Pairing Charge and Filling Grease: A Nanobody against a Bacterial Synthase

The site considered here posed a mixed chemical problem. Acidic side chains on helices and loops sat beside small, greasy patches, so a binder had to answer negative charge in some places and cover hydrophobic surface in others, often only a few residues apart. The target was threonylcarbamoyl-AMP synthase from Granulosicoccus, an enzyme family that takes part in modifying transfer RNA. The binder was a nanobody, numbered sequentially along its chain. All structures and binding outcomes described here were computed, and none was measured.

Target sequence: MPDLSKAVSALRSGGVIAYPTEAVFGLGCDPHDEAALARIIDIKSRDAHKGFILIAATQAQLSPFLAPIEPSWQTQFDAAWPGPVTFVVPARQGISELLSGSRDTLAVRVSNHPLVQRLCEDFGGAIVSTSANRSGQEPCRDTATATTLFGPQLDAIVQGQIGTLSAPTRIIDVRTGAQLR
Starting nanobody sequence: QVQLQESGGGLVAAGGSLRLSCAASGNLSDFLRLGWYRQAPGKERELVASIIGMTFRKYADSVKGRFTISRDNAKNTVYLAMASLKPEDTAVYYCAASKNVRRRRGFEPLGSYTYWGQGTQVTVSS

Predicted starting complex, target first:
Amino acid sequence: MPDLSKAVSALRSGGVIAYPTEAVFGLGCDPHDEAALARIIDIKSRDAHKGFILIAATQAQLSPFLAPIEPSWQTQFDAAWPGPVTFVVPARQGISELLSGSRDTLAVRVSNHPLVQRLCEDFGGAIVSTSANRSGQEPCRDTATATTLFGPQLDAIVQGQIGTLSAPTRIIDVRTGAQLR
Amino acid sequence: QVQLQESGGGLVAAGGSLRLSCAASGNLSDFLRLGWYRQAPGKERELVASIIGMTFRKYADSVKGRFTISRDNAKNTVYLAMASLKPEDTAVYYCAASKNVRRRRGFEPLGSYTYWGQGTQVTVSS
């Protein structure tokens, strides 16, 4: 049972962390902190127009970032969450373009991974999620690899194991129900 | 107090190129957002291009593929490279910046830019 206090403090201070998710380690930050978002983009040398996934312990933590939820979307969320399914959902106006990649939608997930849930609960909100890799390289799957590759650029690394998912999460367009991945 | 100074404007024939520069008197790495705006006579000021951090770039649809924004923190300068210029690109071009600030409420819109240059005229003849 790892101590999350250092990671939570980093998130609250505009820091960037690495942490385990369902399939790989992710890089994350406070989604309200645009400087932290820009840091992750710079760390990864990422195409900035890809945007980020938001990961949360509860749907309520995602609400500040989303357009008002329609009943047909809620039915899909209830069937899938918490779980390894990411939805592309219409975004609330005024969110950072770095989050959405200049789209009018966001990719969001309510995770059932225990460490993600604890992290989001202790932080008090949704967290940015993107695979812990540099462009074109394999994502980190353990703490040691994340430390070697990213350690000097991170403010905290959460100790723990990735989940049992062998492939990336499914991505579903909430408006159409279509599987995009 | 940071000052922004544009240069590189002028008269150019349609199809031509110009490169605008915006020199900052302070440390450019302190600025999260940098942008170029333009205002033609009788028109509202509009975004041309912006850069957030080092790599996130946004362009107005009318200039995509023709204009490129870049920043050089070592030279305290932001640039707008303009190619394939058209008469409708004629305007006063303004450099704008906002500092790195931590926010719980997301990004700031147009009115949140703290620093503006005085503008440089670009005129594209047909």
């Amino acid at each position: 049972m790892p101590d999350l206090s250092k990671a939570v403090s980093a998130l609250r201070s505009g820091g960037v962390i690495a942490y385990p998710t369902e399939a790989v380690f992710g890089l994350g930050c406070d989604p309200h902190d645009e400087a932290a978002l820009a840091r992750i983009i710079d760390i990864k040398s990422r195409d900035a127009h890809k945007g980020f996934i938001l990961i949360a312990a509860t749907q309520a933590q995602l609400s500040p970032f989303l357009a008002p939820i329609e009943p047909s979307w809620q039915t899909q969320f209830d069937a899938a969450w918490p779980g390894p399914v990411t939805f592309v959902v219409p975004a609330r106006q005024g969110i950072s373009e770095l989050l959405s990649g200049s789209r009018d939608t966001l990719a969001v997930r309510v995770s059932n991974h225990p460490l993600v849930q604890r992290l989001c609960e202790d932080f008090g909100g949704a967290i940015v999620s993107t695979s812990a890799n540099r462009s074109g390289q394999e994502p980190c799957r353990d703490t040691a690899t994340a430390t070697t590759l990213f350690g000097p650029q991170l403010d905290a690394i959460v100790q723990g194991q990735i989940g049992t998912l062998s492939a990336p999460t499914r991505i579903i367009d909430v408006r159409t129900g279509a599987q995009l991945r | 107090q940071v000052q922004l100074q544009e240069s590189g404007g002028g008269l150019v024939a349609a199809g031509g190129s110009l490169r605008l520069s915006c020199a900052a008197s302070g440390n450019l790495s302190d600025f999260l957002r940098l942008g170029w705006y333009r205002q033609a006579p009788g028109k509202e000021r509009e975004l041309v291009a912006s850069i957030i951090g080092m790599t996130f770039r946004k362009y107005a649809d009318s200039v995509k593929g023709r204009f490129t924004i870049s920043r050089d923190n070592a030279k305290n300068t932001v640039y707008l490279a303009m190619a394939s210029l058209k008469p409708e690109d004629t305007a006063v071009y303004y450099c704008a910046a906002s500092k790195n600030v931590r926010r719980r409420r997301g990004f700031e819109p147009l009115g949140s830019y703290t620093y503006w240059g005085q503008g440089t005229q670009v005129t594209v003849s047909s």

In the starting model, the nanobody's first loop placed Leu32 against the target's Glu34 and Ala35, while Arg33 formed a salt bridge with Glu34. In the second loop, Ile52 touched Leu98, Phe56 covered Ala48, His49, Glu97 and Leu98, and Lys58 paired with Glu97. In the third loop, Arg102 paired with Asp33 and Phe107 rested on Gly94. This design was the first baseline.

The first mutant carried Ile52→Glu, Phe56→Pro and Phe107→Tyr, and binding to the synthase was what was assessed: it was predicted to bind far less strongly than the baseline, which was kept. Ile52 and Phe56 had covered Leu98 and its neighbors, but the model gave no reliable placement for any of the three new side chains. The loss of two greasy side chains from a largely greasy patch probably contributed, though the substitutions were not separated.

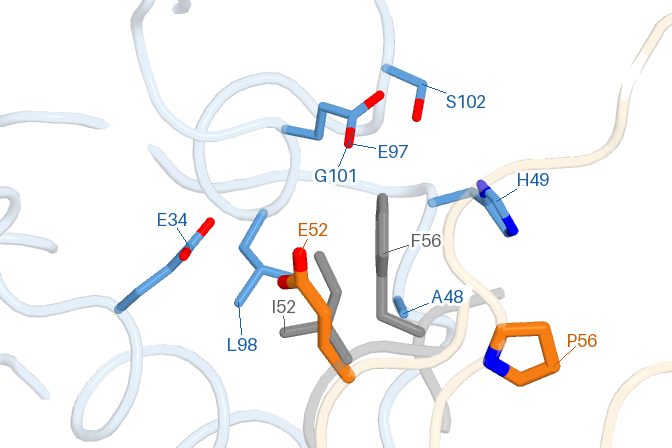
Nanobody substitutions Phe56→Pro and Ile52→Glu laid onto the earlier pose, with old side chains gray, new ones orange and target residues, including Glu97 and Leu98, blue. In every panel, a dashed line is a polar contact in that particular model; only those that persist from model to model count as bonds in the text.

Next came Gly53→Tyr and Phe56→Tyr, both in the second loop; with these, the nanobody was predicted to hold the target more loosely, and the baseline stayed. Gly53 had only grazed the target's Ala38, whereas Phe56 had made broad contact. Neither tyrosine could be placed with confidence. Tyr56 kept an aromatic ring, yet that did not preserve the predicted binding. The added bulk at position 53 may have been part of the trouble.

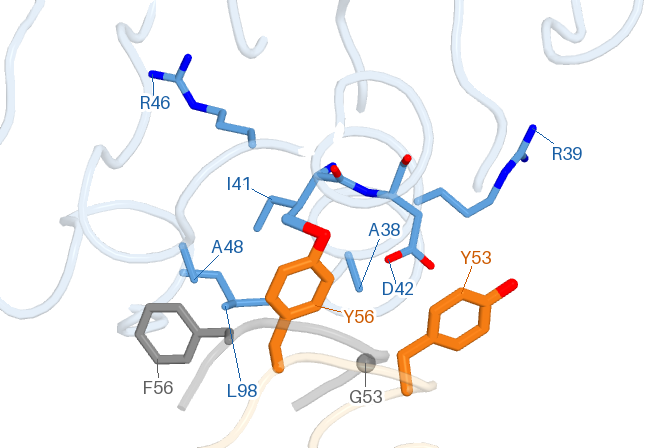
Nanobody substitutions Phe56→Tyr and Gly53→Tyr, with target residues including Ala38, Ile41, Ala48 and Leu98.

For the mutant with Arg103→Tyr and Ser112→Arg, both in the third loop, predicted affinity went up, and it became the new baseline. Arg103 had merely brushed the target's His32. Tyr103 bonded to Glu34, lay against Glu34, Ile95 and Ser96, and shared a backbone hydrogen bond with His32. Ser112 had made no lasting contact, while Arg112 formed a salt bridge with Glu97 and bonded to the backbone of Gly94. New charge pairing with an acidic residue plausibly helped, but the two substitutions were not tested apart.

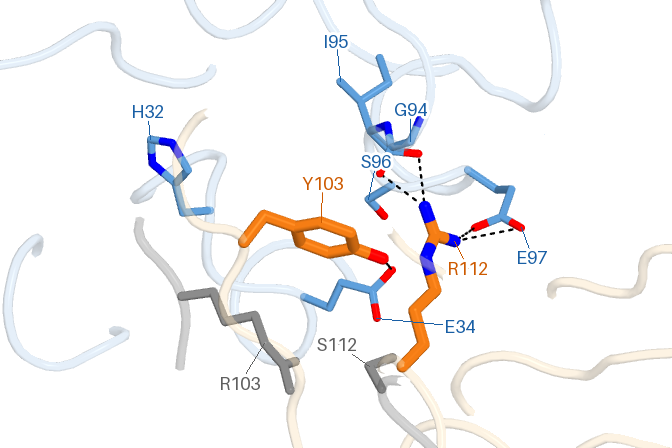
Nanobody substitutions Arg103→Tyr and Ser112→Arg, with the old binder laid onto the new pose and target residues including Glu34, Ile95 and Glu97.

Binding was then assessed for the Lys58→Arg, Arg102→Lys mutant, which was predicted to bind about as strongly as the baseline; the substitutions were not carried forward. Arg58 kept the salt bridge to the target's Glu97. Arg102 had paired with both Asp30 and Asp33; Lys102 still paired with Asp30 and rested against Asp33. Both exchanges preserved positive charge, which likely explains why so little changed.

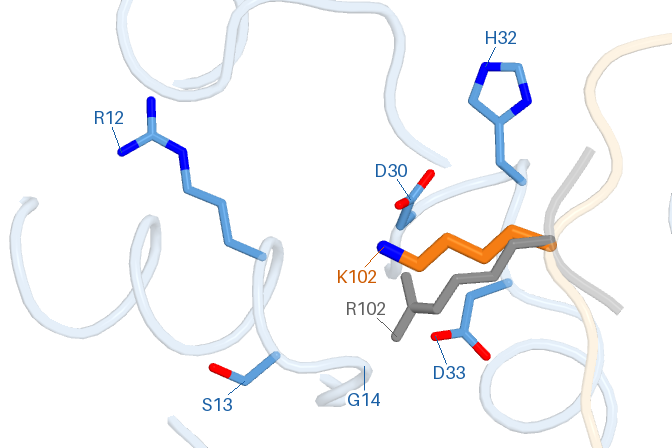
Nanobody substitution Arg102→Lys, with target residues including Asp30, His32 and Asp33.

As for Phe56→Leu together with Arg112→Tyr, the nanobody was predicted to grip the target much more loosely, so the baseline remained. Phe56 had covered Ala48, His49, Glu97, Leu98 and Gly101, and Arg112 had paired with Glu97. Neither replacement settled into a trustworthy position. Tyrosine cannot supply the positive charge of arginine, a likely handicap beside an acidic residue, but the share owed to each substitution is unknown.

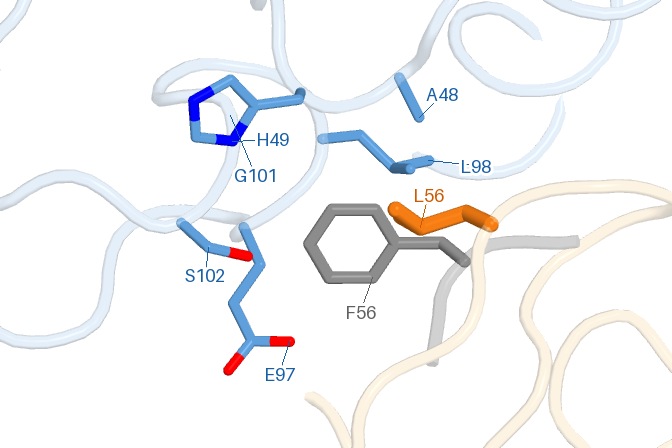
Nanobody substitution Phe56→Leu, with target residues including Ala48, His49, Glu97 and Leu98.

With Val101→Thr and Arg105→Ile in the third loop, predicted affinity rose, and this mutant became the baseline. Thr101 kept the backbone hydrogen bond that Val101 had shared with the target's Glu34, and added contact with Ala35. The larger change was at position 105: the arginine had found no stable partner, whereas Ile105 nestled among His32, Pro64, Phe65, Arg92 and Ile95. A greasy side chain probably suited this largely nonpolar pocket better than a charged one. Gly106 also gained a backbone hydrogen bond with Gln93.

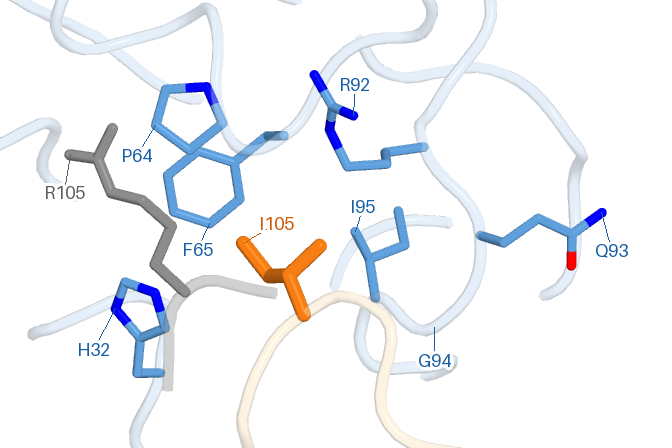
Nanobody substitution Arg105→Ile, with the old binder laid onto the new pose and target residues including Pro64, Phe65 and Ile95.

The mutant with Leu32→Phe, Gly53→Ala and Leu110→Glu was assessed for binding to the synthase and predicted to bind more strongly than the baseline, which it replaced. Phe32 touched the same target residues as Leu32 had, Glu34 and Ala35. Ala53 only skimmed Ala38, and position 110 touched nothing before or after. Elsewhere, Phe56 moved away from His49 and Glu97 and onto Ala38 and Ile41, while Arg33 lost a salt bridge with Glu97. These contacts do not show which substitution produced the gain.

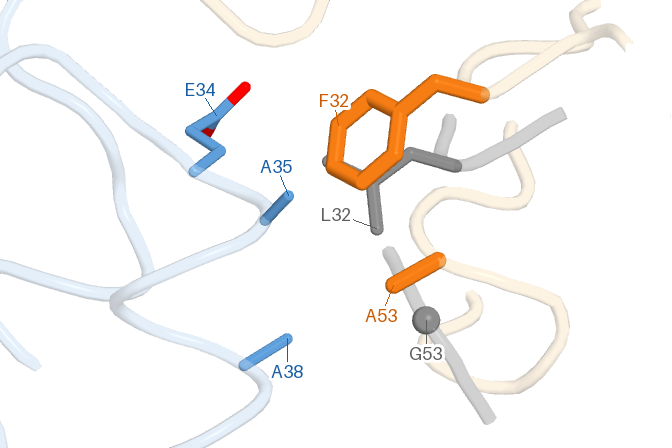
Nanobody substitutions Leu32→Phe and Gly53→Ala, with target residues Glu34, Ala35 and Ala38.

On this new baseline, Ser29→Ala and Met54→Glu were predicted to leave the target bound more loosely, and they were dropped. Neither position had touched the target, and neither replacement did. Around them, Ile52 lost Leu98, and Phe56 slid from Ala38 and Ile41 back toward His49 and Glu97. Why two noncontacting substitutions should have done this is not clear from the contacts.

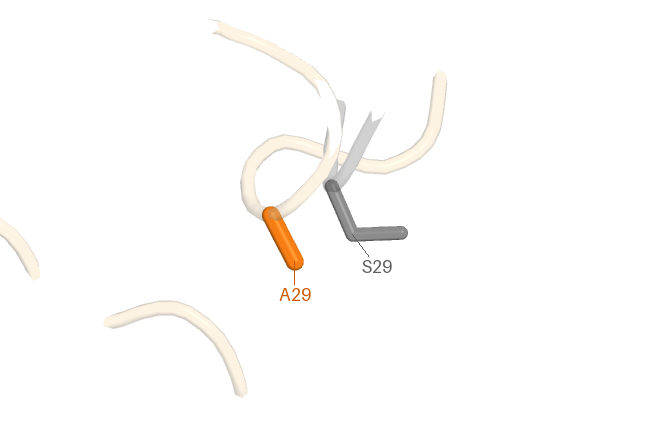
Nanobody substitution Ser29→Ala, with no target residue close enough to be drawn.

For Phe56→Leu with Arg112→Thr, predicted affinity fell sharply, and the baseline stood. Phe56 had been lying against Ala38, Ile41, Ala48 and Leu98; Leu56 met Ala48, His49, Glu97 and Leu98 instead. Arg112, which in this baseline paired with Glu34 and bonded to the backbone of Gly94, gave way to a threonine that reached nothing steadily. The missing positive charge probably mattered, though the leucine may have too.

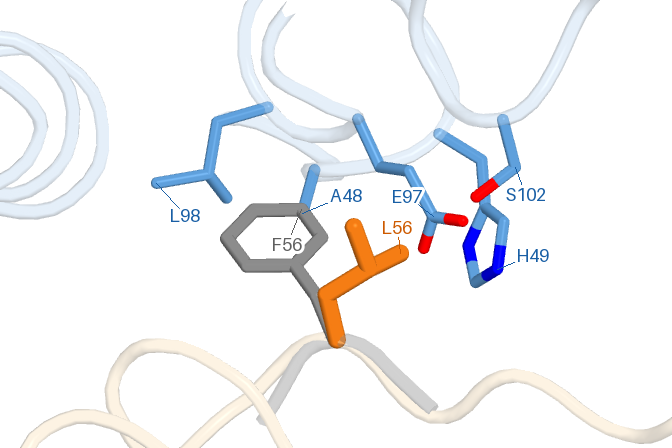
Nanobody substitution Phe56→Leu, with the old binder laid onto the new pose and target residues including Ala48, Glu97 and Leu98.

Binding was assessed next for the Arg102→Leu, Phe107→Leu mutant, predicted to be far weaker than the baseline, which was retained. Arg102 had paired with Asp30 and rested on Asp33; Leu102 kept only the contact with Asp33. Phe107 had skimmed Gln93 and Gly94, and Leu107 reached only Gly94. Leucine could not answer the acidic charge, a likely reason for the drop, since lysine at 102 had kept the pairing with little predicted change.

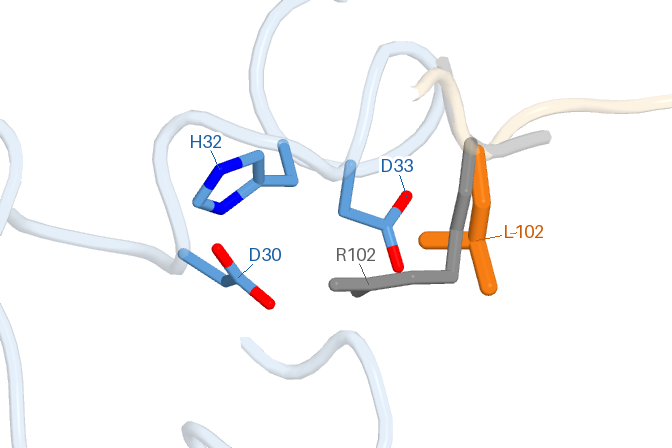
Nanobody substitution Arg102→Leu, with target residues Asp30, His32 and Asp33.

In the case of Arg33→His and Phe107→Leu, the nanobody was predicted to bind the target more loosely, and the baseline held. His33 replaced the salt bridge to Glu34 with a hydrogen bond. Leu107 again grazed Gly94 alone. Weaker charge pairing at position 33 is a reasonable explanation, but Phe56 also lost Ala38 and Ile41, and the two substitutions came together.

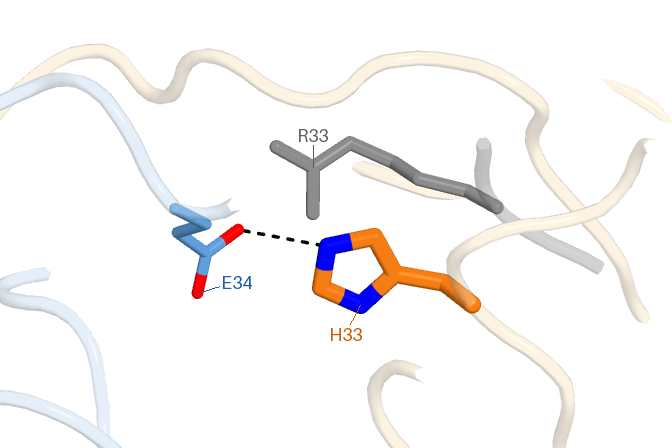
Nanobody substitution Arg33→His, with target residue Glu34.

With Ile52→Leu and Tyr103→Ala, predicted affinity went down, and neither was kept. Ile52 had lain against Glu34 and Leu98; Leu52 only skimmed Glu34 and Glu97. Tyr103 had touched Pro31, His32, Glu34, Ile95 and Ser96. Ala103 kept the backbone hydrogen bond with His32 but otherwise met only Ser96. Alanine was probably too small to cover that surface.

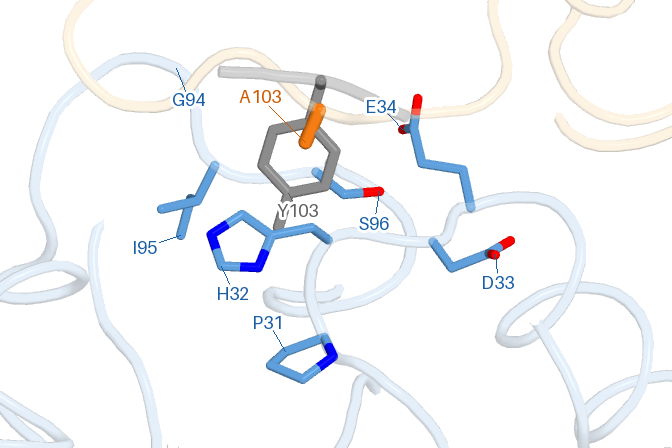
Nanobody substitution Tyr103→Ala, with target residues including Pro31, His32, Glu34, Ile95 and Ser96.

The Phe56→Leu, Gly106→Leu mutant was assessed for binding and predicted to bind far less strongly than the baseline, which remained in place. Leu56 again exchanged Ala38 and Ile41 for His49 and Glu97. Gly106 had shared a backbone hydrogen bond with Gln93; Leu106 lost it and merely brushed Gln93 and Gly94. The bulkier side chain may have disturbed that close approach, but this mutant cannot separate its effect from that of Leu56.

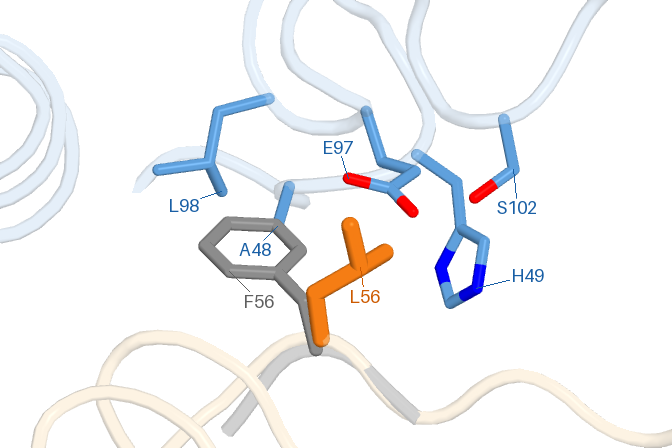
Nanobody substitution Phe56→Leu, with the old binder laid onto the new pose and target residues including Ala48, His49 and Leu98.

As for Met54→Asp, Glu110→Ala and Gly111→Glu, the nanobody was predicted to bind the target much as the baseline did, and the baseline was left unchanged. None of the three positions made steady contact before or after, which fits the flat result. The only listed loss was Ile105's contact with Pro64.

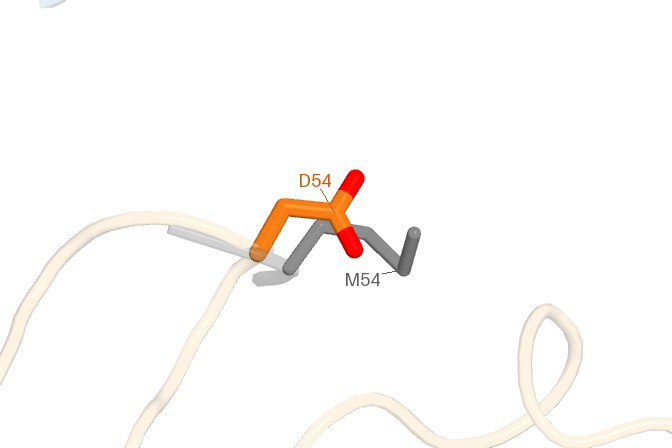
Nanobody substitution Met54→Asp, with no target residue close enough to be drawn.

For Phe32→Met and Tyr103→Arg, predicted affinity dropped steeply, and the baseline was kept. Met32 still lay against Glu34 and Ala35. Tyr103's many contacts shrank to a hydrogen bond from the backbone of Arg103 to His32, and the whole pose shifted. Arginine probably could not replace the tyrosine's aromatic surface, although the methionine's part remains uncertain.

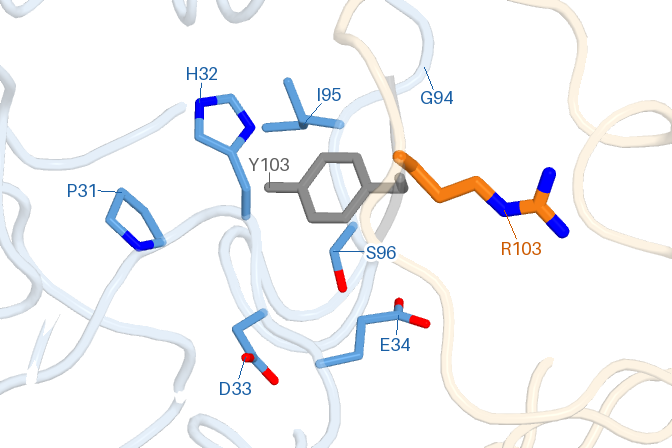
Nanobody substitution Tyr103→Arg, with target residues including Pro31, His32, Glu34, Ile95 and Ser96.

Binding was likewise assessed for the Phe32→Ser, Ile105→Gln mutant, predicted to bind far less strongly than the baseline, which stayed. Phe32 had covered Glu34 and Ala35, and Ile105 had filled the space among His32, Pro64, Phe65, Arg92 and Ile95. Neither new side chain was placed reliably. Both substitutions put polar groups where greasy ones had been, a probable cause of the loss.

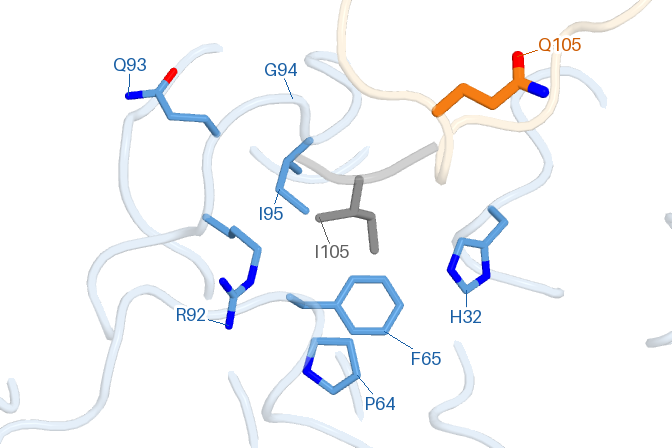
Nanobody substitution Ile105→Gln laid onto the earlier pose, with target residues including Pro64, Phe65 and Ile95.

The best design was therefore the mutant that introduced Phe32, Ala53 and Glu110, on top of the earlier Thr101, Tyr103, Ile105 and Arg112. It was predicted to bind far more strongly than the starting nanobody, with moderate confidence in its modeled interface.

Best nanobody sequence: QVQLQESGGGLVAAGGSLRLSCAASGNLSDFFRLGWYRQAPGKERELVASIIAMTFRKYADSVKGRFTISRDNAKNTVYLAMASLKPEDTAVYYCAASKNTRYRIGFEPEGRYTYWGQGTQVTVSS

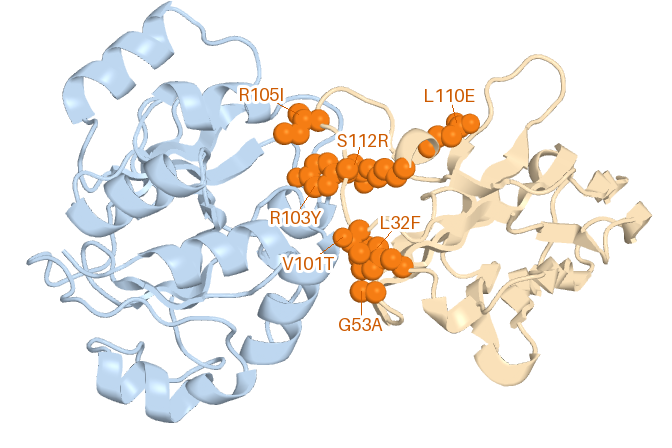
The whole final complex, with the target pale blue, the binder pale orange and the side chains that differ from the start shown as orange spheres.

Taken together, the predictions favored a binder that matched each part of this surface in kind. At position 56 they favored phenylalanine, facing Ala38, Ile41, Ala48 and Leu98: proline, tyrosine and leucine all accompanied losses, though never alone. Isoleucine was favored at 105, near Pro64, Phe65 and Ile95, over arginine or glutamine, and tyrosine at 103 over arginine or alanine. Isoleucine at 52 and a greasy residue at 32 also looked worth keeping. Facing the target's acids, positive charge was favored at 33, 58, 102 and 112. Lysine and arginine seemed interchangeable at 58 and 102, while uncharged replacements at 102 and 112 accompanied large losses. Glycine at 106 appeared useful for its backbone contact, and a small residue at 53 looked safer than tyrosine. The predictions advised against polar groups in the greasy pockets and against giving up charge beside the acids. Position 54 stayed ambiguous, since an acidic residue there accompanied one loss and one flat result. Most substitutions were tested in company, so these preferences are best treated as hypotheses, and whether any of these designs truly binds remains unknown.